# Fitting a minibinder to a Flexivirga carboxyltransferase

This site on the biotin-dependent carboxyltransferase from Flexivirga poses a mixed chemical problem. It combines leucines, valines and alanines with many arginines, and much of it is loop. A binder has to cover nonpolar surface while accommodating charged groups that are costly to take out of water.

Target sequence: MTEVEILATGPQCLVEDLGRPGHAGEGVTLSGALDRRSLRQANLLVGNEIDAPGLEMLLGEVTFRADGDVLVAVTGAWCPVSIDDVAAEFGTPVPVPARSVLRVGRAEHGLRSYLAVRGGLAPAGAFAGSWSTDTSSGIGPPPVQAGIRLPVGRQTAGAPLAVAVPPATRPVGDLTLTLTPGPRAGSIDADARRRLVTNVGHIDSASDRIGIRINGFDVDPAPGTGASEALPLGAVQAPPSGELIVFLADHPTTGGYPVIGVVDLPDLDRLAQCAPGQPVRFTLRGALSRSPATPPPAPRETSRRPRPARHT

Starting binder, 69 residues: MKNMTKEQLLDKIDEIIEYYKDEDGNYPSDYGNYEEVKELFKKAFKKLLKKAKKYNSEEFIERVLMLFL

Computed backbone of the complex, before any changes:
């Protein structure tokens, strides 16, 4: 059984796959990679199942030694990559010979980088079919630290793809998030609705894997009912503090404030690469953006997931 | 499961790309608009076929396309 020995990490290194959907009723949080697209890219490059566990590296940075030959790919925020101090390519499959040392350097022009190993990583601590580390609930393996060994699994789906993908980057200028209004979106007043779509907000420094906090919109929605409400990934709340919260992978399963809408999943991938201070705008899909005299068009289908196909 | 003709391959590529468009005709891709993503895909796909002489299944086409979505 091949293992990788972690020699060093950056500020936060987590084993992540695509999380634990369908368990919120049991109080189990979703978790998973914040930039799901970048993890999928890394897995595809090395020929893994798209949901194979890899590493999410805040600000990049991991150093490991493999005890056998492995194939890796690094995606997400650009990082220099080297093997025994010899430069290697970002965003493409890279062979790592047995006993050599892979170094992923500090991330540039983004926030989170992803590493896939062909076969996926399979440490102890899987729960509900997922190896994802949930930093809020503590479910899953502990955060990756120097000195641990991570087993390589067998989650391959096909041949590696010997091409390069571009890195993810922080947006230049405003990041526009597409918001689908929730059932309670009509409870915010007309001026708040106008500010939501005309103002430019900014990401606050208190943002993390639980949620992105955004100031500058001054939305005061109607008070909650006093009962907890289910929170989907990408849910947006407007608590009395005046900051909006966009919930990410480690969000709680329920919350006490009304959900005003839900951000499109591809926009959450972009948010995962944004640092505090990033300007953010919203655009509305549906009823909040038009007169209710005519029903809005049918909701748009998001296109970030694979086409439905017969599984064998 | 057989290798497609060039015309069949291009038609299949366009069919798969069309499936992933949103209702406004846009692509939710960080790599650009519809034509830019299509060009990245074609470039990557051509390189893979030339280098590895790999099989041209619909599943393989989708895996390569998904790199850019």
């Amino acid at each position: 059984m091949t293992e990788v020995e972690i020699l060093a990490t950056g500020p936060q290194c987590l084993v992540e796959d695509l999380g634990r959907p369908g368990h919120a009723g049991e109080g189990v949080t979703l978790s998973g990679a914040l930039d799901r697209r970048s993890l999928r890219q890394a897995n595809l490059l090395v020929g893994n199942e798209i949901d194979a566990p890899g590493l999410e590296m805040l600000l990049g940075e991991v150093t490991f030694r493999a005890d056998g030959d492995v194939l890796v790919a690094v995606t997400g925020a650009w990082c220099p990559v080297s093997i025994d101090d010899v430069a290697a390519e970002f965003g493409t499959p890279v062979p790592v010979p047995a006993r050599s040392v892979l170094r992923v350097g500090r991330a540039e022009h983004g926030l989170r980088s992803y590493l896939a190993v062909r076969g996926g990583l399979a440490p102890a601590g899987a729960f509900a079919g997922s190896w994802s580390t949930d930093t809020s609930s503590g479910i899953g393996p502990p955060p990756v630290q120097a000195g641990i060994r991570l087993p390589v699994g067998r989650q391959t789906a096909g041949a590696p793809l010997a091409v390069a993908v571009p890195p993810a980057t922080r947006p230049v200028g405003d990041l526009t998030l597409t918001l689908t209004p929730g059932p309670r979106a009509g409870s915010i007043d007309a001026d708040a609705r106008r500010r939501l779509v005309t103002n430019v907000g900014h990401i606050d420094s208190a943002s993390d894997r639980i949620g992105i906090r955004i100031n500058g919109f001054d939305v005061d929605p109607a008070p909650g009912t006093g009962a907890s409400e289910a929170l989907p990934l990408g849910a947006v709340q407007a608590p009395p503090s005046g900051e909006l919260i966009v919930f990410l992978a480690d969000h709680p399963t329920t919350g006490g404030y009304p959900v005003i809408g839900v951000v499109d999943l591809p926009d959450l991938d972009r948010l995962a690469q944004c640092a505090p201070g990033q300007p953010v705008r919203f655009t509305l899909r549906g009823a909040l953006s038009r007169s209710p005299a005519t029903p809005p068009p049918a909701p748009r289908e998001t296109s970030r997931r694979p086409r439905p196909a017969r599984h064998t | 499961m057989k290798n497609m003709t060039k015309e069949q391959l291009l038609d299949k590529i366009d069919e798969i790309i069309e499936y992933y468009k949103d209702e406004d005709g846009n692509y939710p891709s960080d790599y650009g608009n519809y034509e830019e993503v299509k060009e990245l895909f074609k470039k990557a796909f051509k390189k893979l076929l030339k280098k590895a002489k790999k099989y041209n299944s619909e599943e393989f086409i989708e895996r390569v396309l998904m790199l850019f979505l």

Every structure and outcome here is a computed prediction, with nothing measured at the bench. Each variant is made from the running best, and replacements are always in the binder.

## Lys54 to Ala and Leu67 to Ala

At a quick pass, this pair seems to hurt predicted binding badly. Leu67, in helix 3, nestles among target Leu44, Leu45, Leu161 and Val165, while loop residue Lys54 has no steady partner. The variant cannot be placed reliably. Losing the leucine's nonpolar bulk is the likelier cause, though neither replacement is tested alone.

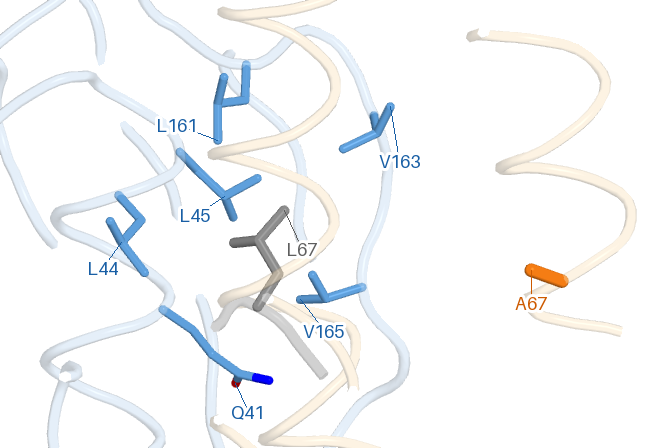
Leu67 to Ala overlaid on the earlier pose, with the old side chain gray, the new one orange, and target residues including Leu44, Leu45 and Leu161 blue. Throughout, dashed lines are the polar contacts of just the one model drawn; some don't hold up in repeat predictions, and the text doesn't count them.

## Lys53 to Asp and Val64 to Thr

This set is predicted to far outperform the running best, and both replacements carry forward. Loop position 53 has no lasting target contact before or after. In helix 3, Val64 rests against target Leu161, which Thr64 only grazes.

Elsewhere, binder Tyr55 gains a hydrogen bond to the backbone of target Pro160, and binder Phe60 meets target Ala159. The binder may settle better against this loop, and extra negative charge may suit an arginine-rich site, but neither replacement can take sole credit.

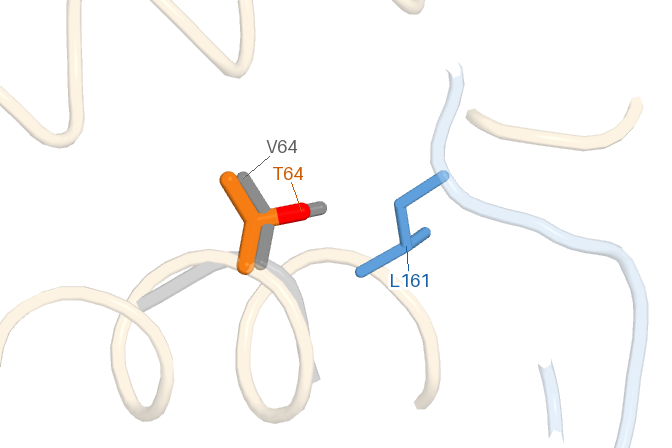
Val64 to Thr beside target Leu161.

## Ala44 to Tyr

Judged against the running best, Ala44 to Tyr confers greatly diminished predicted binding. The alanine's methyl group, in helix 2, lies against target Val163. With tyrosine, no dependable binding arrangement emerges, suggesting too little room for a ring.

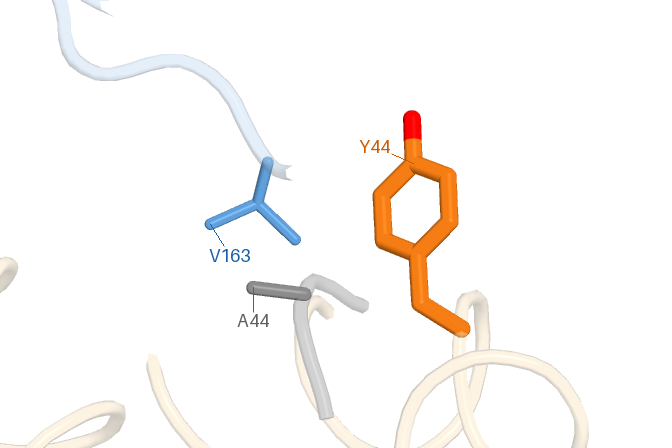
Ala44 to Tyr overlaid on the earlier pose, with target Val163.

## Leu48 to Ile

Swap in isoleucine for Leu48 and the binder is expected to end up much weaker. This helix 2 leucine covers target Leu161, Ala162 and Val163, whereas the variant's placement is uncertain. Isoleucine is the same size but branches closer to the backbone, so shape probably matters here.

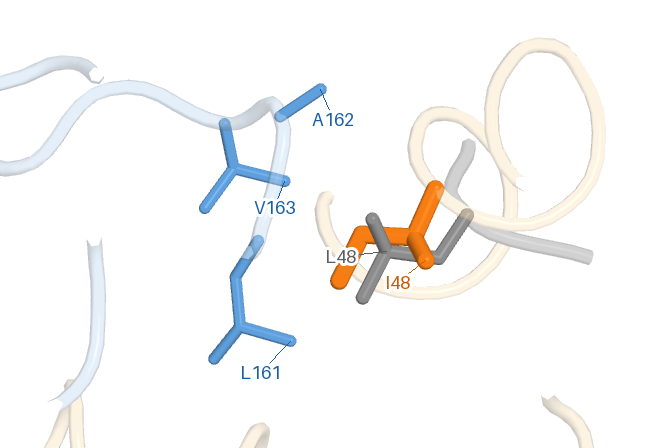
Leu48 to Ile with target Leu161, Ala162 and Val163.

## Leu69 to Phe

The Leu69 to Phe variant, set against the running best, is modelled as a far weaker binder. Both versions of this terminal residue merely brush target Arg37 and Arg40, yet the binder shifts position. The local contacts do not explain the loss.

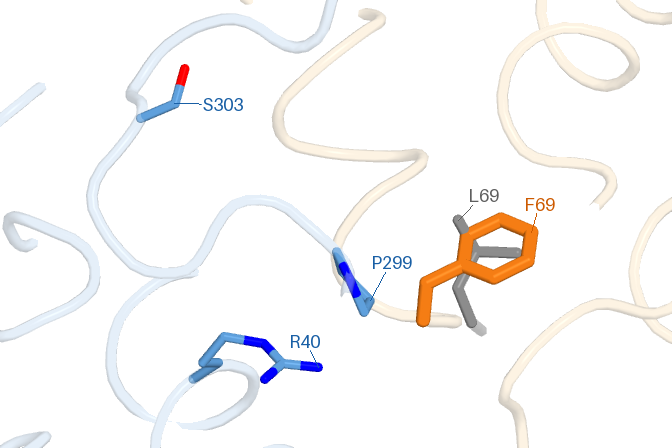
Leu69 to Phe with target Arg40, Pro299 and Ser303.

## Ala44 to Tyr and Lys47 to Ile

With these helix 2 replacements, the binder is predicted to underperform the running best by a wide margin. Ala44 sits against target Val163, and Lys47 only skims target Ala162 and Val163. The variant has no trustworthy placement. Tyrosine alone already does comparable damage, and isoleucine fails to rescue it.

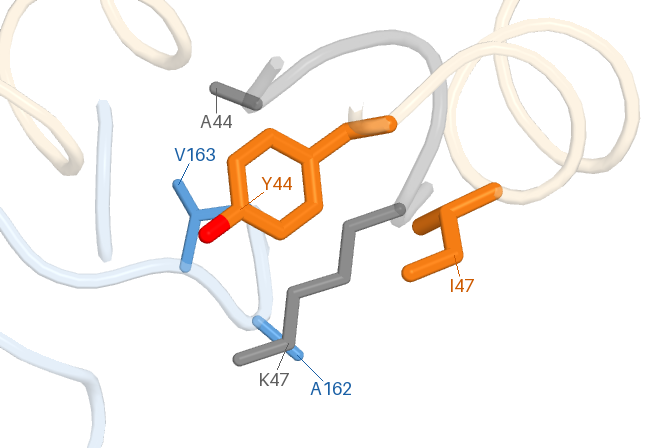
Ala44 to Tyr and Lys47 to Ile overlaid on the earlier pose, with target Ala162 and Val163.

## Pro28 to Asp

Pro28 to Asp seems to help predicted binding, and it joins the running best. This loop position keeps its contact with target Pro266 while adding a salt bridge to target Arg270 and a backbone hydrogen bond to target Arg304. The backbone of binder Leu69 also gains a hydrogen bond to target Arg37. The benefit plausibly comes from pairing a charge without giving up the existing packing.

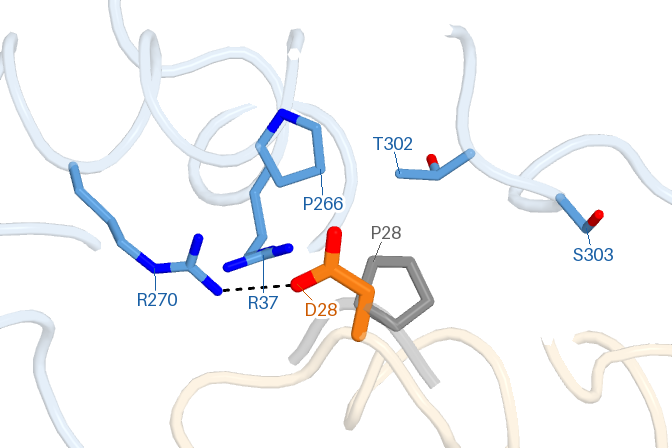
Pro28 to Asp with target residues including Arg37, Pro266 and Arg270.

## Glu15 to Arg and Leu67 to Tyr

Judged against the running best, this pair confers sharply reduced computed binding. Glu15, in helix 1, forms salt bridges with target Arg307 and Arg310, and Leu67 occupies its nonpolar patch. The variant finds no convincing fit. Charge repulsion, crowding by the larger and more polar tyrosine, or both could be responsible.

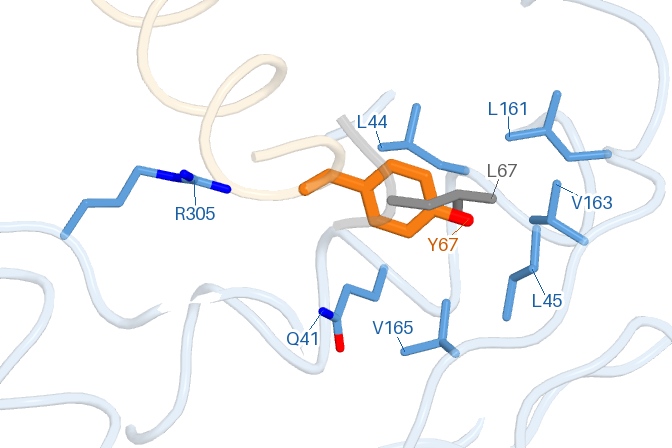
Leu67 to Tyr with target residues including Leu44, Leu45, Leu161 and Val165.

## Glu23 to Gln and Arg63 to Leu

Make these two replacements and predicted binding ends up much weaker. Loop residue Glu23 pairs with target Arg285 and Arg300. Arg63, in helix 3, lies along target Leu44 and hydrogen-bonds to the backbone of target Asn48. Where the variant sits is unclear. Glutamine lacks the charge and leucine lacks a side-chain donor, so either could contribute.

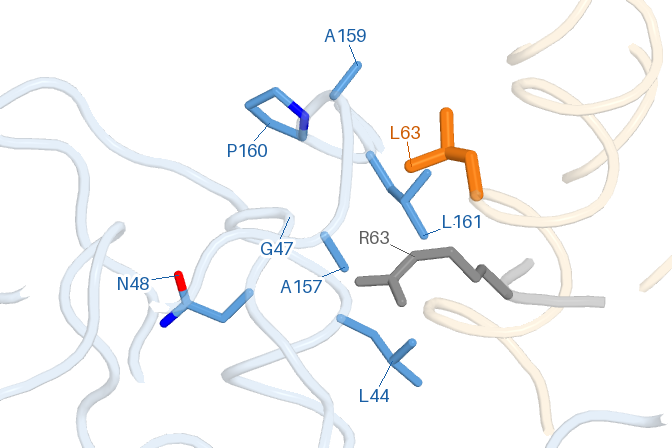
Arg63 to Leu overlaid on the earlier pose, with target residues including Leu44 and Asn48.

## Phe60 to Trp

The Phe60 to Trp variant is expected to be a far weaker binder than the running best. From helix 3, Phe60 presses against target Gly158, Ala159 and Leu161. Tryptophan leaves the complex poorly defined, perhaps because its larger ring system cannot fit so near the target backbone.

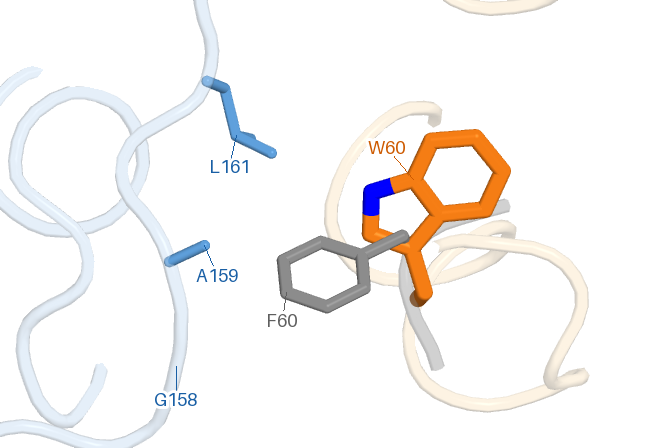
Phe60 to Trp with target Gly158, Ala159 and Leu161.

## Thr64 to Trp

With Thr64 to Trp, the modelled binder greatly underperforms the running best. Threonine makes only glancing contact with target Leu161, and the variant cannot be positioned with confidence. Valine and threonine are both accommodated here, so tryptophan's bulk is the likely problem. A light contact need not mean spare room.

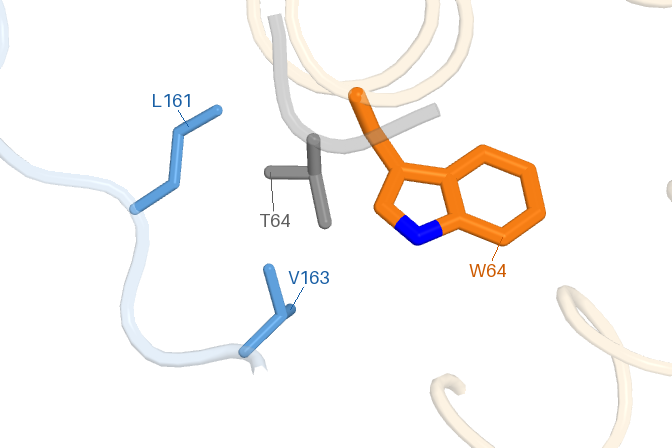
Thr64 to Trp with target Leu161 and Val163.

## Glu58 to Arg

Glu58 to Arg seems to hurt predicted binding severely. The helix 3 glutamate forms a salt bridge with target Arg307, while arginine finds no steady partner. The binder shifts: its Glu15 loses a salt bridge to target Arg307, its Ile16 loses packing there, and its Tyr20 leaves target Ser303. Reversing one charge apparently unsettles the surrounding network.

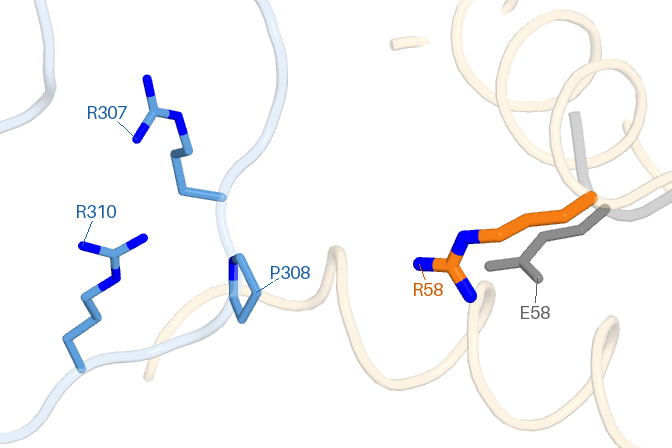
Glu58 to Arg with target Arg307, Pro308 and Arg310.

## Lys51 to Arg

Lys51 to Arg roughly matches the running best in predicted binding and is not kept. The helix 2 lysine leans on target Ala162, whereas arginine makes no persistent contact. That interaction probably contributes little.

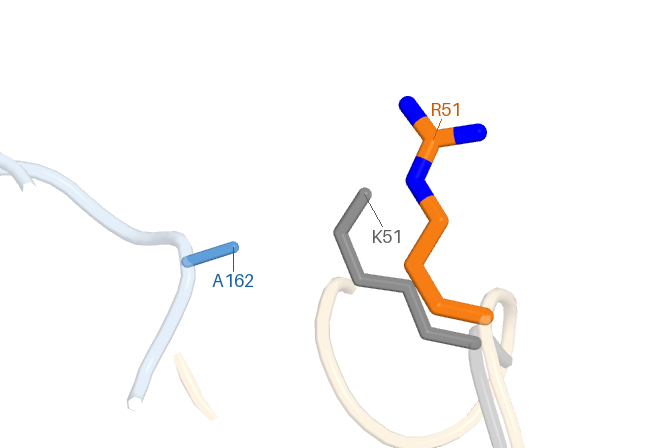
Lys51 to Arg with target Ala162.

## Leu48 to Arg

Judged against the running best, Leu48 to Arg confers much poorer predicted binding. Packing across target Leu161, Ala162 and Val163 gives way to a hydrogen bond to the Ala162 backbone. Binder Glu62 and Leu67 gain packing against target Pro306 and Gln41, respectively. However, binder Glu15 loses its salt bridge to target Arg307, and binder Tyr20 loses packing against target Ser303 and Arg305. Together with the isoleucine result, this suggests a need for leucine's particular nonpolar shape.

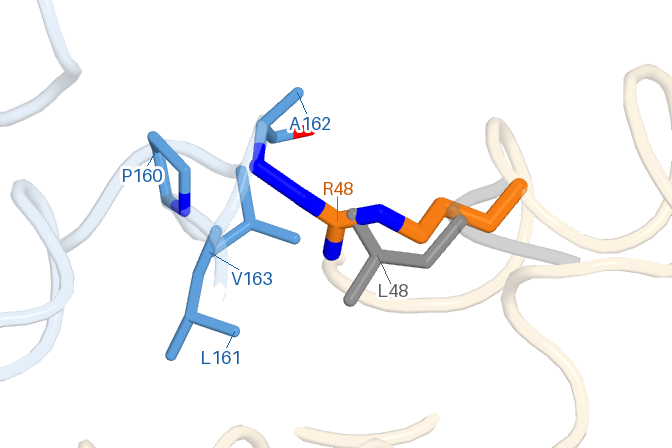
Leu48 to Arg with target Pro160, Leu161, Ala162 and Val163.

## What this target wants from a binder

The best design carries Pro28 to Asp, Lys53 to Asp and Val64 to Thr. It is predicted to bind far better than the start, with a confidently modelled interface.

Final sequence: MKNMTKEQLLDKIDEIIEYYKDEDGNYDSDYGNYEEVKELFKKAFKKLLKKADKYNSEEFIERTLMLFL

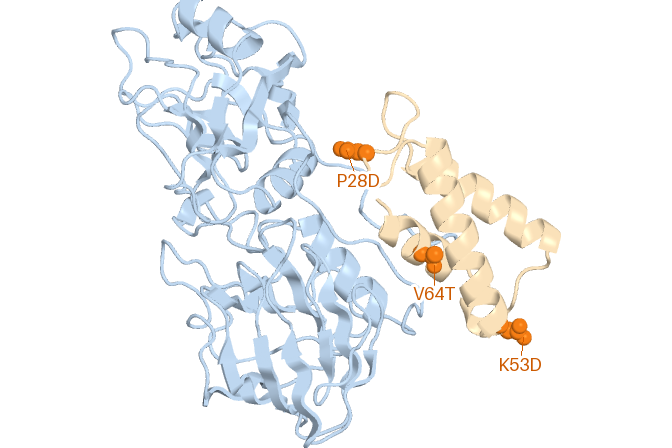
The final complex, with the target pale blue, the binder pale orange, and side chains that differ from the start as orange spheres.

The predictions favor closely fitted nonpolar side chains against target Leu44, Leu45 and the loop around Leu161. On the binder, that means small Ala44, leucines at 48 and 67, and Phe60, with compact Thr64 alongside. Binder Tyr20, Tyr31, Tyr55 and Arg63 combine packing with hydrogen bonds to the target backbone.

They also favor acidic side chains facing the target's arginines: binder Glu15, Glu58 and Glu62 around Arg307, Asp28 and Asp30 at Arg270, and Glu23 at Arg285 and Arg300.

They disfavor larger aromatic rings at binder positions 44, 60, 64 and 69, isoleucine or arginine at 48, and charge reversal at 58. Replacing Glu15, Glu23, Arg63 or Leu67 also looks risky, although that evidence comes only from paired replacements.